# Shaping a nanobody against V-type ATP synthase subunit F

A tyrosine marked our site on the target, subunit F of the V-type ATP synthase from Thermoprotei. It sat on a helix near charged side chains and a hydrophobic strand. All structures and outcomes here came from computation, and none was checked by experiment.

Target: MMVGLSLDEKFRILELVGVECHVVKSEDEALAAFKNLLGRTEVLVVDEDLYEKLSQAMRREIEDARKPPLIVVIPSFRGPRRVILKELRKAISKAVGVELVVFKDLL

Starting nanobody: QVQLVETGGGLVQPGGSLRLSCTASGFPIRFLVMTWYRQAPGKQRELVAVIMPFDGRTNYTDSVRGRFTISRDNTKNMVYLQMNSLKPEDTAVYYCNVDNLNSWGQGTQVTVSS

Predicted structure:
Amino acid sequence: MMVGLSLDEKFRILELVGVECHVVKSEDEALAAFKNLLGRTEVLVVDEDLYEKLSQAMRREIEDARKPPLIVVIPSFRGPRRVILKELRKAISKAVGVELVVFKDLL
Amino acid sequence: QVQLVETGGGLVQPGGSLRLSCTASGFPIRFLVMTWYRQAPGKQRELVAVIMPFDGRTNYTDSVRGRFTISRDNTKNMVYLQMNSLKPEDTAVYYCNVDNLNSWGQGTQVTVSS
């Protein structure tokens, strides 16, 4: 199961490639969501802007985690990037050992 | 599983230079925040350098700023640390890692001695 976390509603485009997206309204809500997701996913997708804001707090939460997720970072949404989505799907499929179905119009 | 192998360490005189390499496999570093850490004997592992995957921003601990440069090659799936103007205080085992991942390789030893 791939899970995503962002402050930006545009992040939900990743649902089209099988990411369970959690879009929240504040950094505090994002950190709380992150804490609840620890141990529930092998891969966590975040946009670069959120990672910049929360990386130190995330490091503190992960310090005691038995199996922290691989945190996969994508560009912040300043415009659509179809090539990035194709690359991300392929990389995540290899990392979790599951082939994701992606519709042609998304690639 | 991301696998990371560090190479390029060695013995060098103060003022010298070394280039460390990190070969990553199992996931493209294109989507990862990559880091270098170091651990001197009897000390805690410390963050040395960070490189962001898309905006290309780098950050360094104060003691190495201006002397060390982190870079990446997404095509080869490699991360580098160029270390210039080396000091005895830089002596440590250096580790490449994915940020927020507690999976450490064997590292590569850097020794700066006259």

Numbering ran sequentially along each chain, without an antibody scheme. Each step made replacements in the parent sequence, the best nanobody so far, and was compared with it.

## 1. Asn102Tyr

In CDR3, Asn102 hydrogen-bonded to the backbone of target Ile62. With tyrosine, the modelled interface deteriorated. The ring rested against Ile62, apparently a poor exchange for the lost bond.

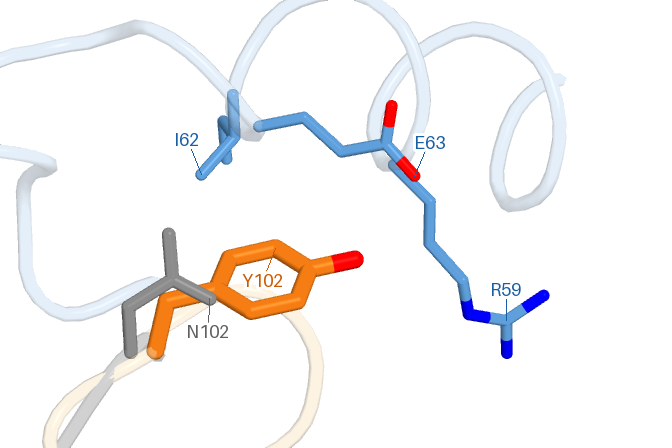
Asn102Tyr near Arg59, Ile62 and Glu63, with the old side chain gray, the new one orange and target residues blue. Throughout, dashed lines are the polar contacts of just the one model drawn; some don't hold up in repeat predictions, and the text doesn't count them.

## 2. Pro28Asn, Asp99Asn, Asn100Arg

Pro28 touched target Ala91. Asp99 and Asn100 both hydrogen-bonded to target Tyr51, and Asp99 formed a salt bridge with Arg59. The calculation strongly disfavored the combination. No reliable pose emerged, perhaps because an acid was removed and a positive charge added near Arg59.

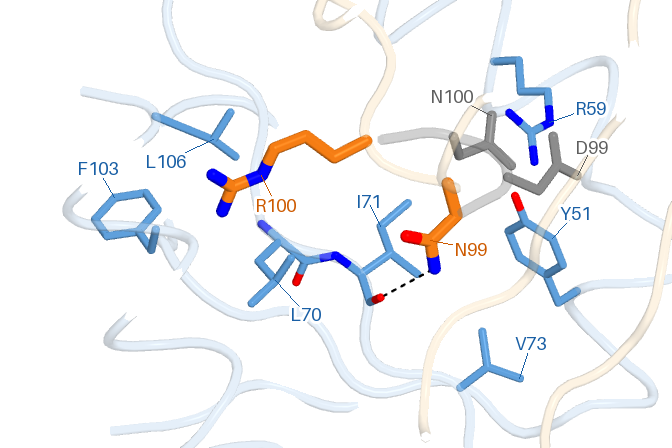
Asn100Arg and Asp99Asn near target Tyr51, Arg59 and Ile71.

## 3. Pro28Tyr, Arg30Lys, Met52Val

Pro28 met target Ala91, Arg30 grazed Ile84 and Glu87, and Met52 lay against Glu48 and Glu52. This variant came out far behind in the prediction. Its placement was uncertain, leaving no contacts to explain why.

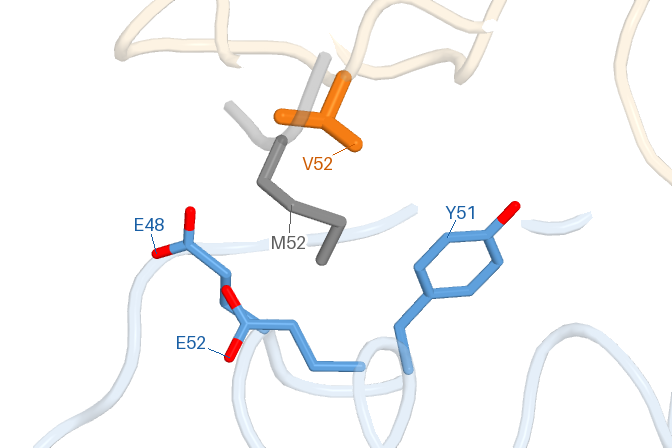
Met52Val near target Glu48, Tyr51 and Glu52.

## 4. Asp99Asn, Asn102Ser

Asp99 linked target Tyr51 and Arg59, while Asn102 reached the Ile62 backbone. Predicted binding was greatly reduced. The model found no dependable pose; losing the salt bridge was one possible cause.

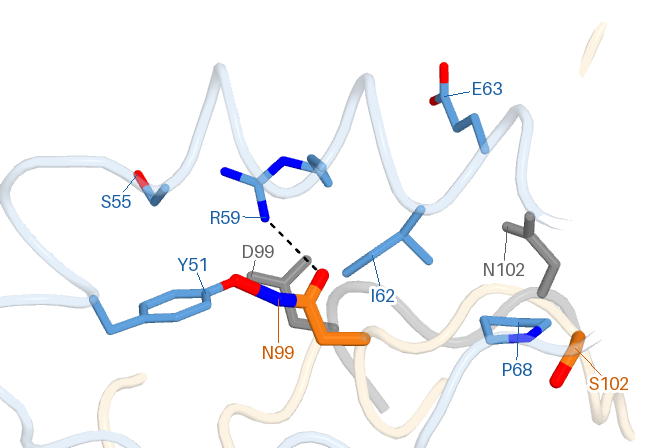
Asp99Asn and Asn102Ser near target Tyr51, Arg59 and Ile62.

## 5. Phe31Leu, Asp99Glu

Phe31, in CDR1, contacted target Val72, Glu87 and Leu88, and Asp99 paired with Arg59. The modelled interface deteriorated sharply. With no settled pose, either the lost ring or the longer acid could have been responsible.

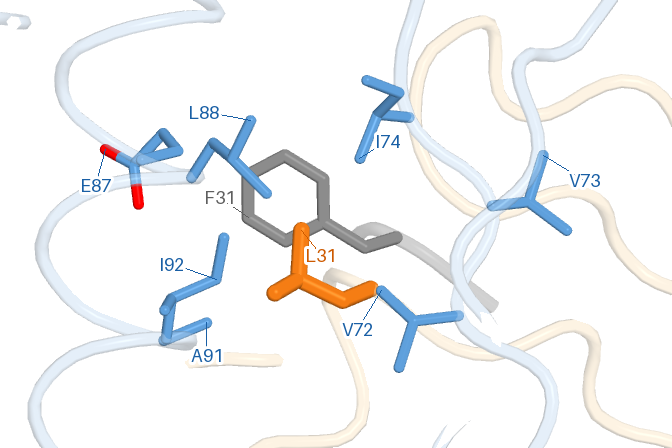
Phe31Leu near target Val72, Glu87 and Leu88.

## 6. Phe54Arg, Asn100Gln

Phe54, in CDR2, covered target Glu48, Ile74 and Pro75; Asn100 nestled among Met58, Arg59, Ile62 and Ile71. The pair fell far behind in the prediction. Docking was unreliable, possibly because longer polar side chains suited these partly hydrophobic surfaces poorly.

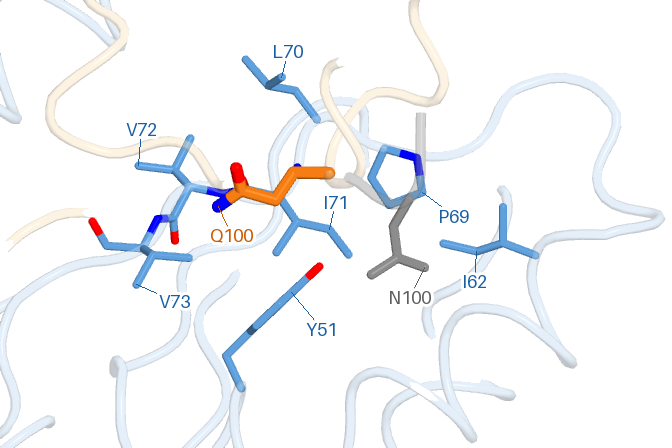
Asn100Gln, laid onto the earlier pose, near target Tyr51, Ile62 and Ile71.

## 7. Pro53Asp, Asp99Tyr, Asn100Ile

Pro53 touched target Val73, while Asp99 and Asn100 engaged Tyr51 and Arg59. The calculation heavily disfavored this set. No trustworthy pose remained, though removing both hydrogen bonds to Tyr51 may have contributed.

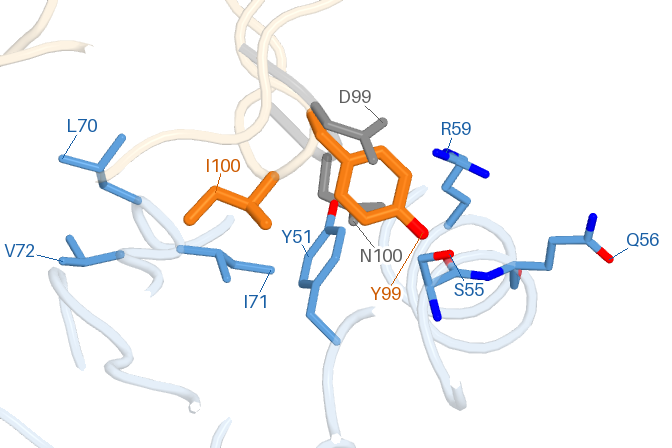
Asn100Ile and Asp99Tyr, laid onto the earlier pose, near target Tyr51 and Arg59.

## 8. Phe27Trp, Phe54Leu, Asn100Pro

Phe27 lay against target Leu70, Val72, Ala91, Ile92 and Ala95. Phe54 covered Ile74 and Pro75, and Asn100 bonded to Tyr51 and the Arg59 backbone. The modelled interface improved, and this became the parent sequence.

Trp27 left Ile92 but reached target Met2, Val43 and Leu88. Leu54 added Val73, while Pro100 touched Ile62 and Ile71. Broader hydrophobic packing plausibly outweighed lost hydrogen bonds, although the credit could not be divided.

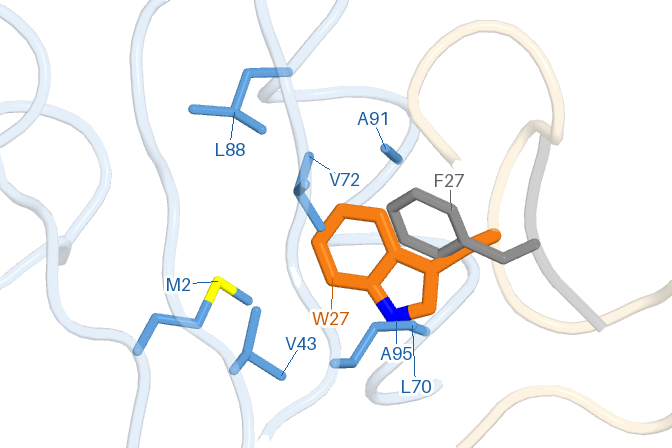
Phe27Trp among target Met2, Val43, Leu70, Val72, Leu88, Ala91 and Ala95.

## 9. Pro28Ser, Leu101Gly

Pro28 rested on target Ala91, and Leu101 on Leu70. The variant came out ahead in the prediction, so both replacements were kept. Ser28 only brushed Ala95, and Gly101 Ile62. Elsewhere, nanobody Phe31 gained contact with target Ala91, and Val33 with Val73, suggesting that freer loops had resettled.

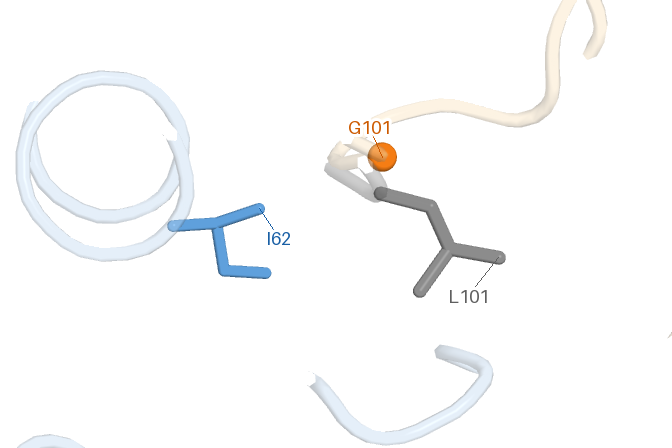
Leu101Gly near target Ile62, with the old binder laid onto the new pose.

## 10. Asn102Tyr

Asn102 now bonded to the backbones of target Ile62 and Ala65 and touched Pro68. Predicted binding was improved, and tyrosine joined the parent sequence. Unlike in step 1, the ring lay on Pro69 and Leu70. The intervening replacements had probably opened this hydrophobic surface to it, since Leu101 had formerly covered Leu70.

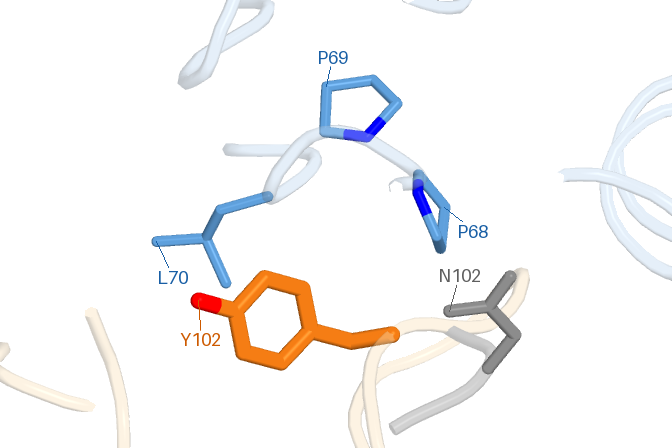
Asn102Tyr near target Pro68, Pro69 and Leu70, with the old binder laid onto the new pose.

## 11. Pro100Asn

Pro100 fitted against target Met58, Arg59, Ile62 and Ile71. Restoring asparagine was strongly disfavored by the calculation. It merely skimmed Arg59 and Ile62, without recovering its original hydrogen bonds. The remodelled loop seemed to depend on proline's compact, rigid ring.

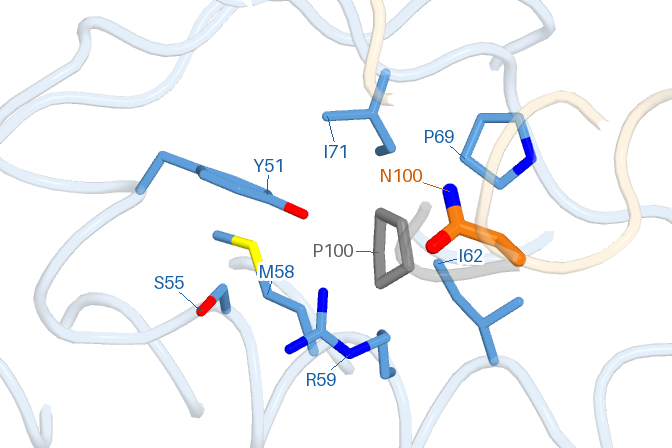
Pro100Asn near target Met58, Arg59, Ile62 and Ile71.

## 12. Ser28Glu, Leu32Tyr

Ser28 had no lasting target contact, whereas Leu32 sat on target Leu70 and Val72. Predicted binding dropped steeply. The pose became uncertain; tyrosine may have crowded the strand, but the added charge could not be excluded.

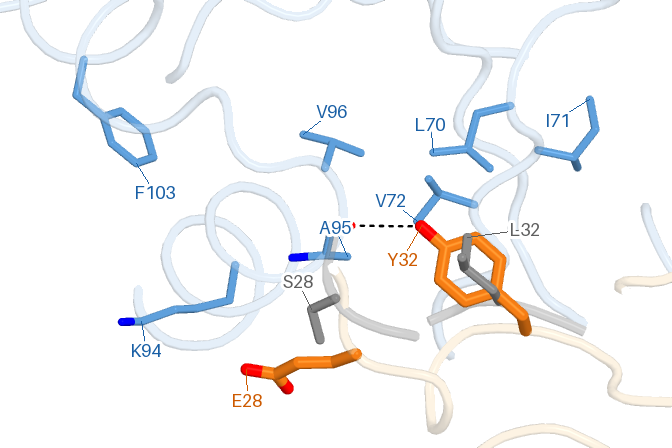
Leu32Tyr and Ser28Glu near target Leu70, Val72, Lys94 and Ala95.

## 13. Gly26Arg, Tyr102Trp

Gly26 made no steady contact, and Tyr102 covered target Pro69 and Leu70. The modelled interface deteriorated markedly. Arg26 found no partner, while Trp102 touched Pro68 instead. The larger ring may have fitted poorly, or losing glycine may have strained CDR1.

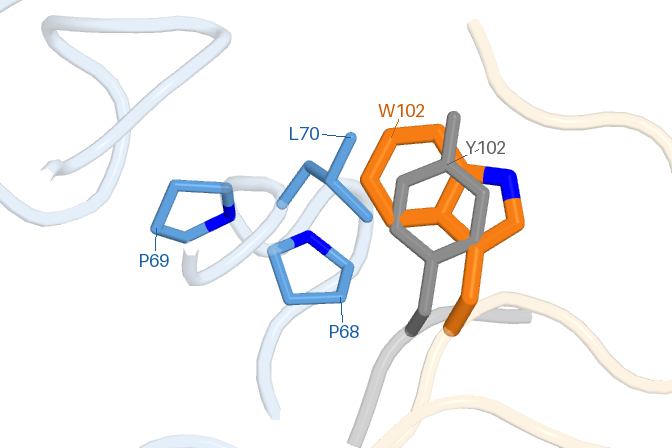
Tyr102Trp near target Pro68, Pro69 and Leu70.

## 14. Phe31Leu, Asp55Tyr, Pro100Ala

Phe31 spanned target Val72 through Ile74, Asp55 formed a salt bridge with Arg81, and Pro100 sat against Met58, Arg59, Ile62 and Ile71. This design came out far behind in the prediction. The pose shifted: Leu31 touched Val72 and Ala91, Tyr55 met Pro75, and Ala100 retained only Arg59. Thinner packing and the broken salt bridge could both have mattered.

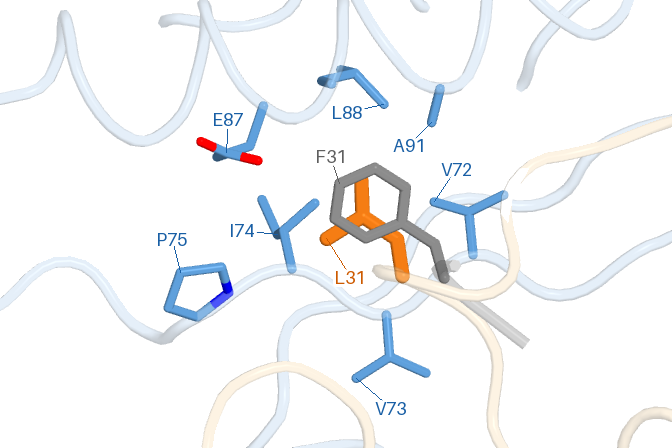
Phe31Leu near target Val72, Val73, Ile74 and Ala91.

## 15. Phe31Val

Besides covering target Val72 through Ile74, Phe31 shared a backbone hydrogen bond with Val73. With valine, predicted binding was greatly reduced. The bond survived, but packing shrank to Val72, suggesting that the ring's reach mattered.

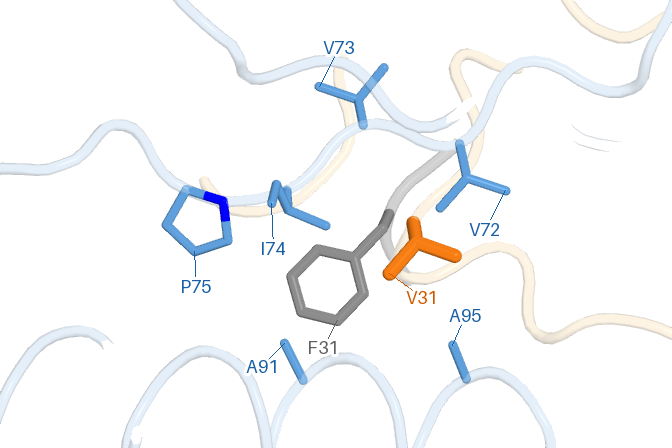
Phe31Val near target Val72, Val73 and Ile74.

## 16. Val33Tyr, Pro100Tyr

Val33 touched target Tyr51 and Val73, and Pro100 lay beside Ile62 and Ile71. The calculation disfavored the pair by a wide margin. No credible pose was found, perhaps because the rings overfilled these spaces.

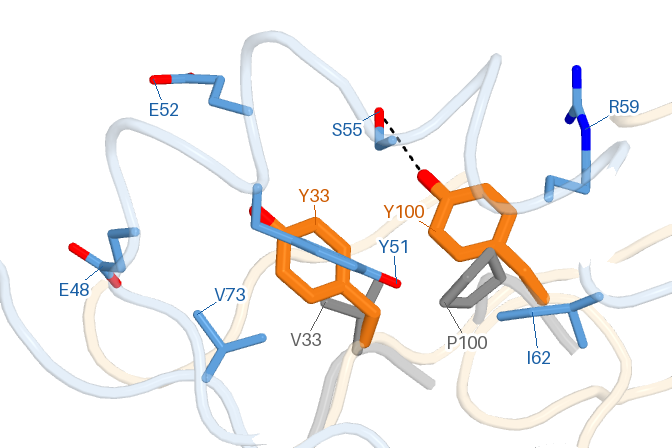
Pro100Tyr and Val33Tyr near target Tyr51, Arg59, Ile62 and Val73.

## 17. Asp99Leu

Asp99 still hydrogen-bonded to target Tyr51 and paired with Arg59. The modelled interface deteriorated severely. No reliable pose survived, probably because leucine could supply neither interaction. Asparagine, glutamate and tyrosine here had also accompanied lost poses, though always alongside other replacements.

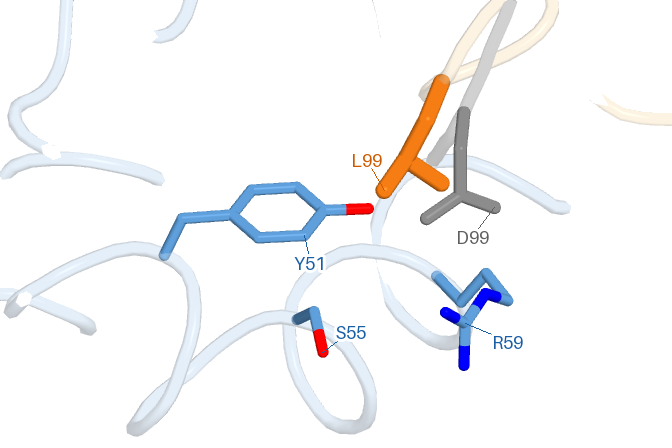
Asp99Leu, laid onto the earlier pose, near target Tyr51, Ser55 and Arg59.

## What the predictions favored

The best design came from step 10, carrying Phe27Trp, Pro28Ser, Phe54Leu, Asn100Pro, Leu101Gly and Asn102Tyr. It finished far ahead of the start in the prediction, with a confidently modelled interface.

Final nanobody: QVQLVETGGGLVQPGGSLRLSCTASGWSIRFLVMTWYRQAPGKQRELVAVIMPLDGRTNYTDSVRGRFTISRDNTKNMVYLQMNSLKPEDTAVYYCNVDPGYSWGQGTQVTVSS

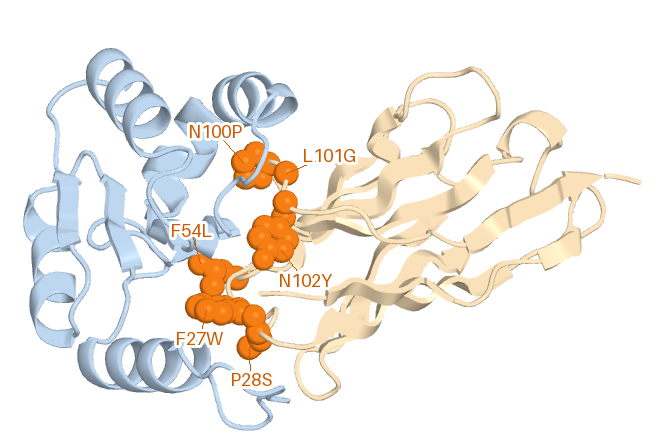
The final complex, with the target pale blue, the binder pale orange and side chains differing from the start as orange spheres.

The predictions favored hydrophobic cover along the target's strand from Leu70 to Ile74. Nanobody Trp27, Leu32, Val33 and Leu54 contributed, but single replacements gave the clearest evidence for an aromatic ring at 31, proline at 100 and tyrosine at 102. That tyrosine helped only in the remodelled background containing Pro100 and Gly101.

Beside this patch, the models favored a short acid at 99, facing target Tyr51 and Arg59. Nanobody Asp55 and Arg57 added salt bridges to target Arg81 and to Glu48 and Glu52, respectively, though neither was tested alone.

The calculations argued against shrinking Phe31, replacing Asp99 or surrendering Pro100. Less conclusively, they discouraged bulkier rings at 32, 33 and 102.